# Nanobody mutations against 4-carboxymuconolactone decarboxylase

Target, bacterial 4-carboxymuconolactone decarboxylase: MVTRKEFSPRDRSLITITALISTASFEQLQYHMSKAKENGLTKDEVVEAITQLAFYVGWPKAWSAFSAAQEVYKED

Starting nanobody, numbered sequentially along the chain: QVQLVESGGGLVQPGGSLRLSCAASGSDISLYAHGWYRQAPGKQRELVAHIFGAGITDYADSVKGRFTISRDNAKNTVYLQMNSLKPEDTAVYYCNEVRMRPGSYEPYPSGKADSWGQGTQVTVSS

The predicted pose of the binder on its target:
């Protein structure tokens, strides 16, 4: 999956974490957000993405996603 | 340990302006929600403004159009620009940082912040 050429690894990671947040699959979220960071998804981009998602999936899911971001990006 | 230090208060005439600062240490403000609250003598502490997410803001009706909350992530500082000040704005102003737990169902927990500053006095008087 991550080696397919139509999307960059960064774009694929963004799609993956978006799906995990939307389905409330938070046990997997921190791992995949860490992979997204390795693939170039920045802290500012993650904050923007979660804020955008909050208007569609609701703030409870968004706050759970922010908690994962706080762990993944705490060193930035 | 998160610490919040407010500054920028003072004495100002009606119609004047002040900018309050809330310098944070021990946390990255871009990842948390923040608010400004005020407490006048003999009154309950009340919400003034919130900022959260990528810059979503909300204001008490009494300050809309006069006050602006903002953040400078590079300085790790939250601001409250207060324009067209009135004697009714006289209060101690506090900033807070809201700490959320994984799985929280509260959209933005008003008054339940984990960290508070010491406050800064704003006095609007002739």

All structures and outcomes here were computed rather than measured, so every statement about binding is a prediction.

## Design 1: F52A/A54G

Both mutations shortened CDR2 side chains. The nanobody's Phe52 had rested against the target's Trp59 and Trp63, while its Ala54 contacted target Val47, Glu48 and Thr51, with a backbone hydrogen bond to the last.

Predicted affinity was far lower than for the starting nanobody, which stayed as the current lead. No reliable binding geometry emerged. Losing an aromatic ring and making the backbone more flexible could each have contributed.

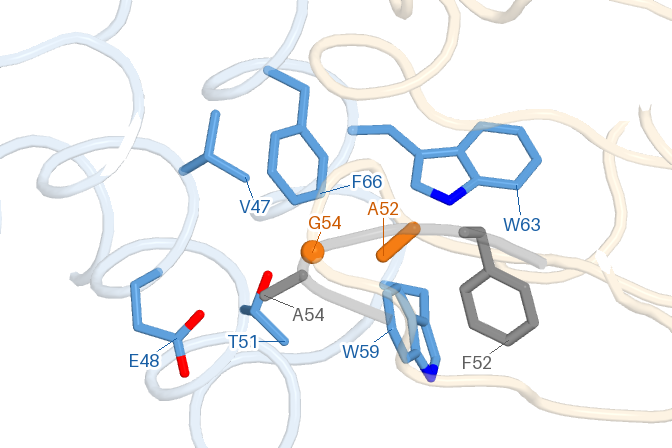
F52A/A54G near target Val47, Thr51, Trp59 and Trp63, with old side chains gray, new ones orange and target residues blue. Throughout, dashed lines are the polar contacts of just the one model drawn; some don't hold up in repeat predictions, and the text doesn't count them.

## Design 2: A54T/I56L

Here the nanobody's Ala54, beside target Val47, Glu48 and Thr51, gained a hydroxyl and a methyl group. Its Ile56, which lay against target Thr51 and Phe55, became the isomer leucine.

The design ranked far worse than the current lead and could not be placed on the target with confidence. These were modest chemical changes, and the contacts did not explain so large a drop.

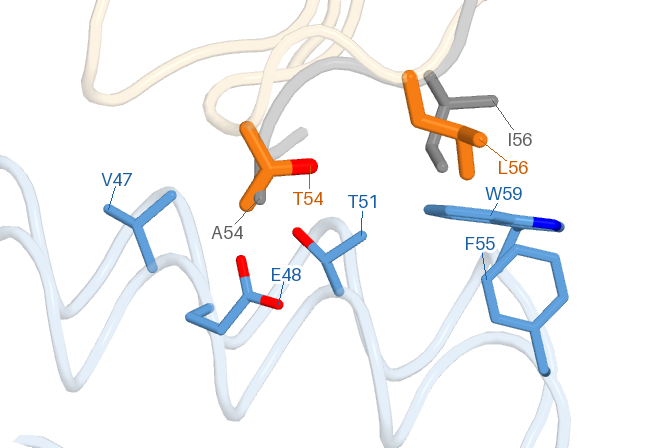
A54T/I56L beside target Glu48, Thr51, Phe55 and Trp59.

## Design 3: R101Y/Y105W

In CDR3, Arg101 had no lasting contact with the target, whereas Tyr105 leaned on the target's Pro60.

The pair was expected to reduce affinity sharply, and the modelled complex was unreliable. Tryptophan may have been too bulky beside that proline, though the new tyrosine could also have disturbed the loop.

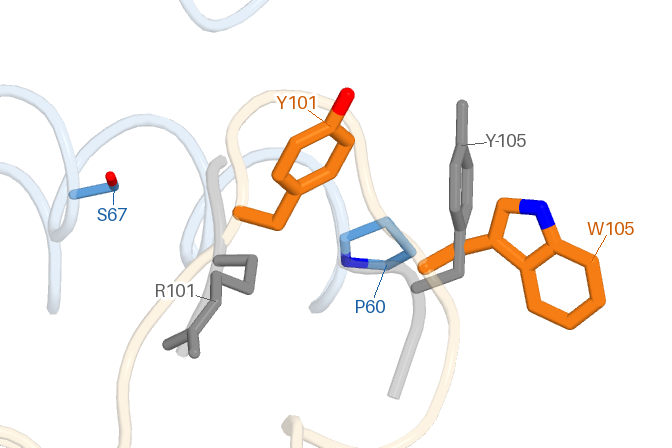
R101Y/Y105W with target Pro60 and Ser67.

## Design 4: P102T/P107I

Two CDR3 prolines were replaced. Pro102 had only grazed the target's Ser64 and Ser67, and Pro107 its Trp63.

This variant was expected to be a weaker binder, and its position on the target was uncertain. Proline restricts the backbone, so one of the pair may have mattered more for loop shape than for direct contact.

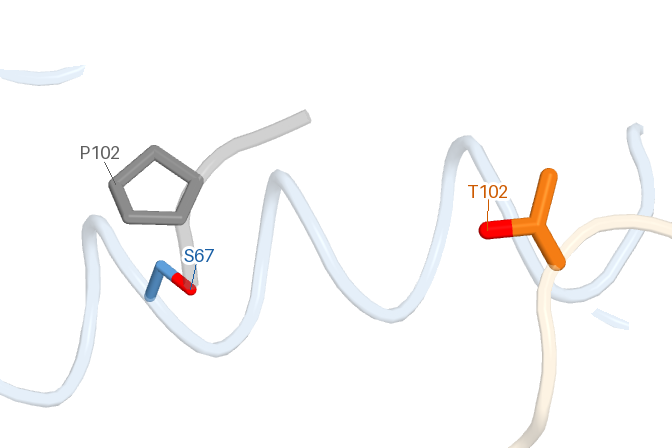
P102T near target Ser67, with the variant laid onto the earlier design's pose.

## Design 5: V98A/E106Y

The nanobody's Val98 made no consistent target contact, and its Glu106 only brushed the target's Trp63.

Predicted affinity was essentially unchanged, and the mutations were not kept. Ala98 stayed clear of the target, Tyr106 still only brushed Trp63, and the nanobody's Ala54 lost contact with target Val47. An added aromatic ring apparently offered little when it remained at the edge of the interface.

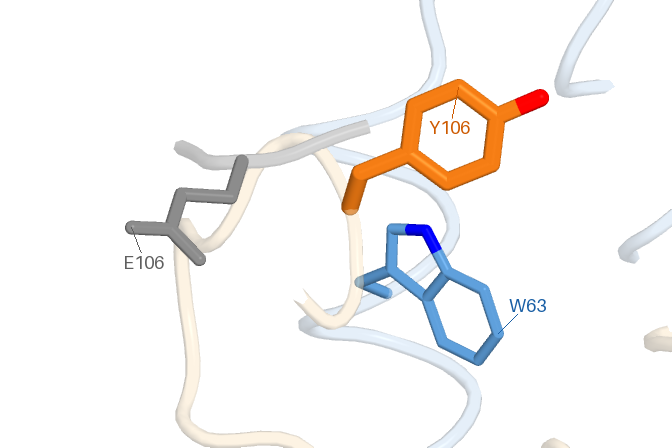
E106Y beside target Trp63.

## Design 6: F52Y/I56L

This design added a hydroxyl to the nanobody's Phe52, which contacted target Trp59 and Trp63. It also moved the branch point of Ile56, the neighbor of target Thr51 and Phe55.

It ranked worse than the current lead, with no dependable binding mode. A hydroxyl can be costly to bury among nonpolar rings, but its effect could not be separated from that of the leucine.

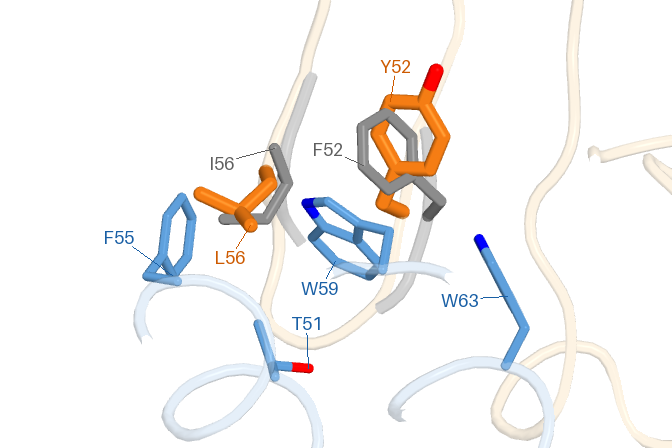
F52Y/I56L, overlaid on the earlier design's pose, with target Thr51, Phe55, Trp59 and Trp63.

## Design 7: L31H/P107F

Leu31 in CDR1 lay against the target's Lys43 and Gln70, and its backbone hydrogen-bonded to Gln70. Pro107 in CDR3 had only a glancing contact with target Trp63.

A large fall in affinity was predicted, and no trustworthy arrangement was found. Histidine, being flat and polar, may have fitted poorly against the hydrocarbon portions of the lysine and glutamine. The phenylalanine's share was unknown.

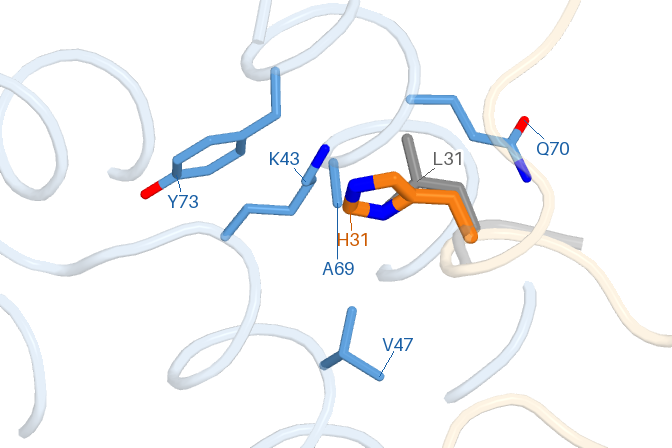
L31H, superimposed on the earlier design's pose, among target Lys43, Val47, Gln70 and Tyr73.

## Design 8: L31K/G103H

The nanobody's Leu31, next to target Lys43 and Gln70, became lysine. Its Gly103, whose backbone hydrogen-bonded to target Ser64, became histidine.

The result was expected to be a much weaker binder, and its docking was unresolved. Lys31 would have brought positive charge close to target Lys43, while a side chain at 103 might have obstructed the close approach that glycine allowed.

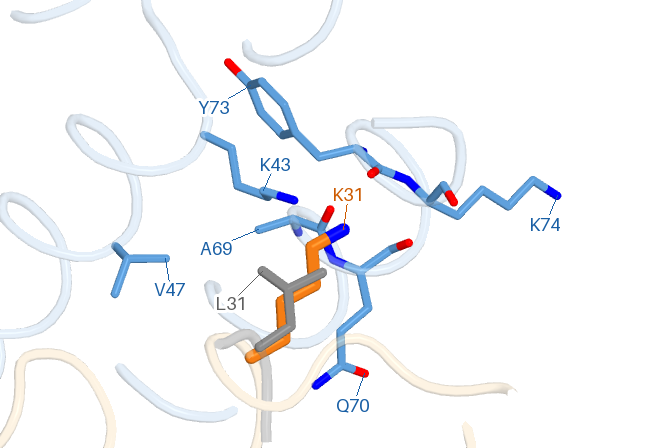
L31K near target Lys43, Gln70 and Lys74, with the variant placed on the earlier design's pose.

## Design 9: M100P/Y105M

Both CDR3 residues had made nonpolar contacts, Met100 with the target's Trp63 and Tyr105 with its Pro60.

The design ranked far below the current lead and gave no credible complex. Proline probably could not reach as far as methionine and may have bent the loop, while Met105 offered no flat ring to the target's proline.

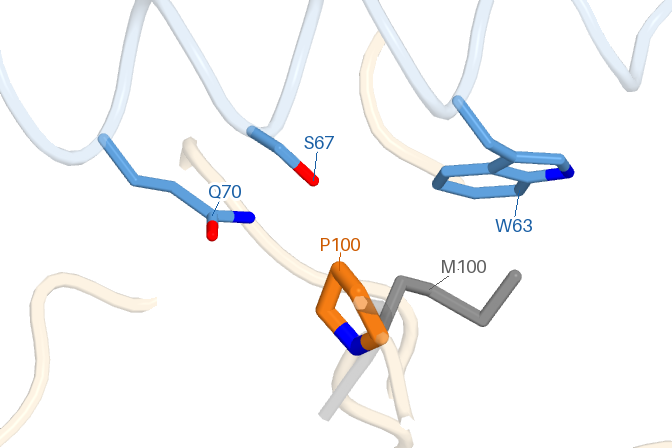
M100P, set onto the earlier design's pose, with target Trp63, Ser67 and Gln70.

## Design 10: I56E/Y105V

The nanobody's Ile56, against target Thr51 and Phe55, became acidic. Its Tyr105, against target Pro60, became small and branched.

Predicted affinity dropped steeply, and the binding geometry was left in doubt. A carboxylate beside a phenylalanine would likely have lost water with little compensation, and valine may have been too short to replace the tyrosine ring.

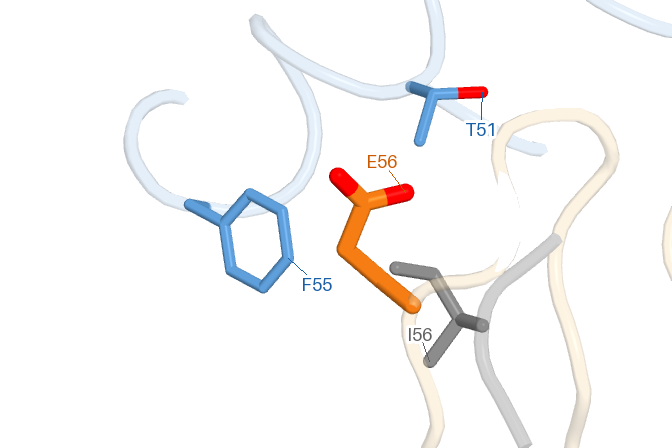
I56E next to target Thr51 and Phe55.

## Design 11: S30G/Y32I

In CDR1, Ser30 had skimmed the target's Lys43 and Val47, while Tyr32 rested on its Gln70.

These mutations were expected to reduce affinity, and the nanobody had no well-defined placement. Isoleucine may have covered the glutamine less well than a ring did, or glycine may have loosened the loop.

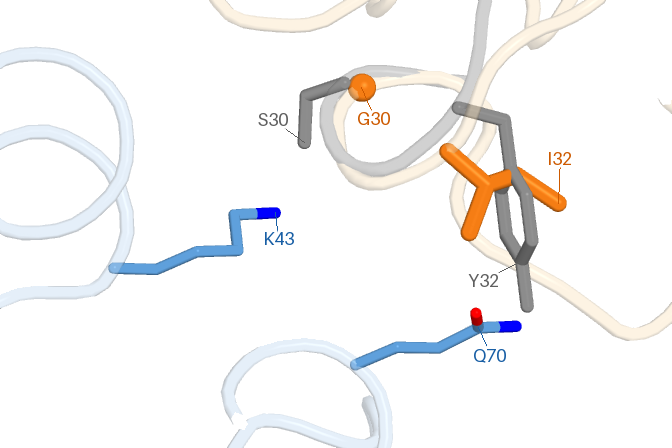
S30G/Y32I with target Lys43 and Gln70.

## Design 12: A33M/R101G

Ala33 in CDR1 scarcely reached the target's Trp63, and Arg101 in CDR3 had no persistent partner on the target.

The design ranked about level with the current lead, which was retained. Met33 now pressed against target Trp63, and Gly101 lightly touched target Trp63, Ser64 and Ser67, but the nanobody's Ala54 lost its contact with target Val47. Gains and losses may have cancelled, and the arginine side chain appeared dispensable in this combination.

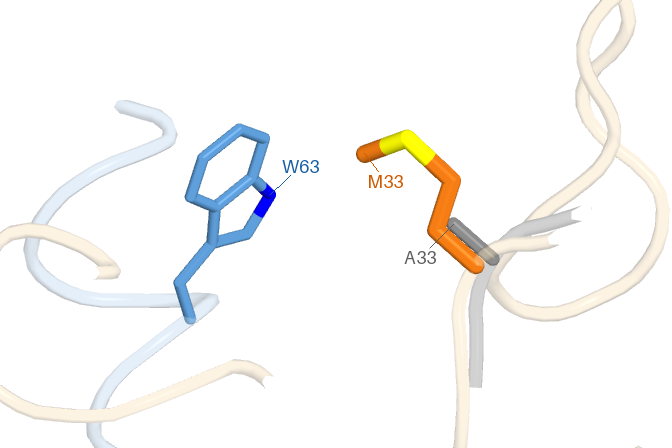
A33M beside target Trp63.

## Design 13: L31Q/Y32T

Two adjacent CDR1 residues became polar, non-aromatic ones. Leu31 had contacted target Lys43 and Gln70, and Tyr32 had also lain against Gln70.

Predicted affinity was much lower, with no convincing fit to the target. Together with the earlier changes at these positions, this suggested that CDR1 relied on nonpolar bulk even where its target partners had polar tips.

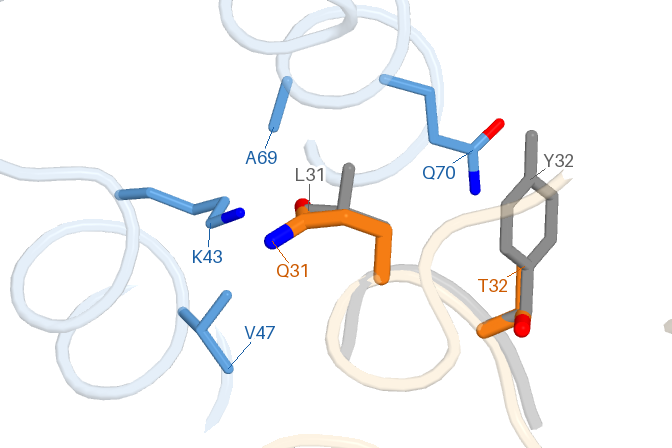
L31Q/Y32T, mapped onto the earlier design's pose, near target Lys43, Val47, Ala69 and Gln70.

## Design 14: A54K/Y108S

The nanobody's Ala54 sat close against target Val47, Glu48 and Thr51. Tyr108 in CDR3 made no regular contact with the target.

This pair ranked worse, and the model did not settle on a binding mode. Although lysine could in principle pair with target Glu48, it may have been too long for the site. Removing the ring at 108 could also have unsettled CDR3.

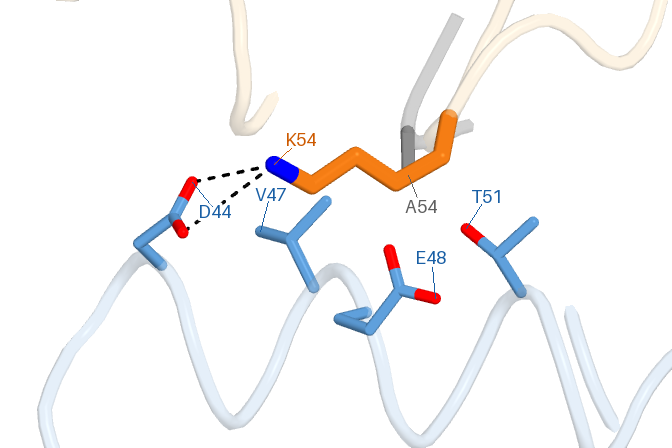
A54K among target Asp44, Val47, Glu48 and Thr51.

## Design 15: P107D/Y108F

The nanobody's Pro107, in marginal contact with target Trp63, became aspartate. Its Tyr108, which had no stable target contact, lost its hydroxyl.

The mutations were expected to enhance affinity greatly, and this design became the current lead. Asp107 made no steady contact, but Phe108 settled against target Trp63. The nanobody's Ser104 also gained a hydrogen bond to Trp63, and its Tyr105 gained contacts with target Trp59 and Trp63. CDR3 seemed to have rearranged around the two tryptophans, though neither mutation could be credited alone.

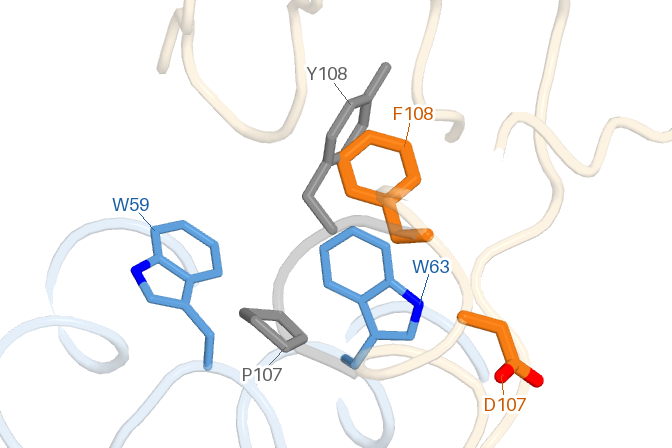
P107D/Y108F with target Trp59 and Trp63.

## Design 16: A54T/I56L

The mutations of design 2 were now made on top of P107D/Y108F. The nanobody's Ala54 contacted target Val47, Glu48 and Thr51, and its Ile56 touched target Thr51, Phe55 and Trp59.

Predicted affinity was higher, making this the current lead. Thr54 hydrogen-bonded to target Glu48 and Thr51 and kept the backbone bond to Thr51. Leu56 retained isoleucine's partners and added the target's own Ala54. The nanobody's Phe52 gained contacts with target Ala62 and Phe66, and its Ala33 with target Trp63.

The same pair had ranked far worse in the starting nanobody. Perhaps the altered CDR3 anchored the complex well enough for CDR2 to benefit from the new hydroxyl and shape.

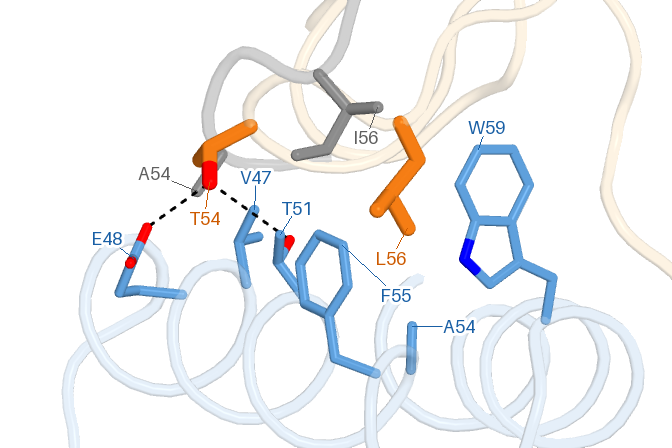
A54T/I56L against target Glu48, Thr51, Ala54, Phe55 and Trp59.

## Design 17: Y32D/F52L

Two of the nanobody's aromatic rings were replaced. Tyr32 had lain on target Gln70, and Phe52 was by now surrounded by target Trp59, Ala62, Trp63 and Phe66.

The variant was expected to be a far weaker binder than the current lead and lacked a reliable orientation. Leucine probably filled the aromatic site less completely, and aspartate offered the glutamine little surface to rest on.

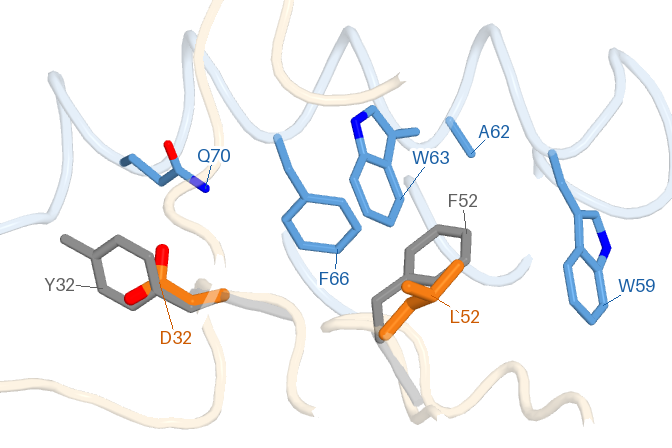
Y32D/F52L, laid over the earlier design's pose, with target Trp59, Ala62, Trp63, Phe66 and Gln70.

## Design 18: G53D/R99K

Gly53 in CDR2 lightly touched target Val47, Thr51 and Phe66. In the current lead, Arg99 of CDR3 formed a salt bridge with target Glu71.

The design ranked far worse, and its mode of binding could not be established. Aspartate may have crowded a tight, largely nonpolar spot. Lysine kept the positive charge but may have lacked arginine's reach and hydrogen-bonding geometry.

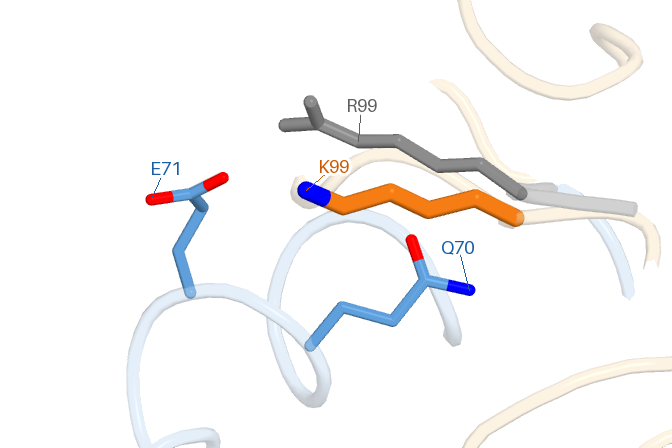
R99K near target Gln70 and Glu71, with the variant aligned to the earlier design's pose.

## The final nanobody

Design 16, carrying A54T/I56L/P107D/Y108F, was the best overall. It ranked far better than the starting nanobody, and its interface was modelled with confidence.

Final sequence: QVQLVESGGGLVQPGGSLRLSCAASGSDISLYAHGWYRQAPGKQRELVAHIFGTGLTDYADSVKGRFTISRDNAKNTVYLQMNSLKPEDTAVYYCNEVRMRPGSYEDFPSGKADSWGQGTQVTVSS

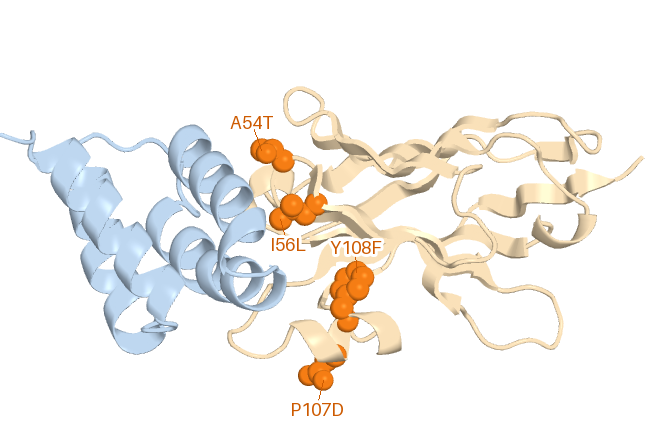
The final complex, with the target pale blue, the nanobody pale orange and side chains that differ from the start as orange spheres.

## What this target wants from a binder

The predictions favored nonpolar coverage of a helical surface centered on the target's Trp63 and extending to Trp59, Pro60 and Phe66. The nanobody supplied it through aromatic rings at Phe52, Tyr105 and Phe108, supported by Ala33, Val98 and Met100. Its Gly103 and Ser104 added hydrogen bonds to target Ser64 and Trp63.

Near target Glu48, Thr51 and Phe55, the models preferred a small hydroxyl-bearing residue at nanobody position 54 and leucine at 56, but that pair helped only with P107D/Y108F present. Around target Lys43 and Gln70, they favored keeping the nanobody's Leu31 and Tyr32. Salt bridges joined nanobody Asp28 to target Lys43 and nanobody Arg99 to target Glu71.

The predictions argued against replacing the nanobody's Phe52 or Tyr105, putting polar or charged residues at 31, charging 54 or 56, and adding side chains at Gly53 or Gly103. Because every mutation was tested in a pair, these preferences remained inferences, and each could depend on the rest of the sequence.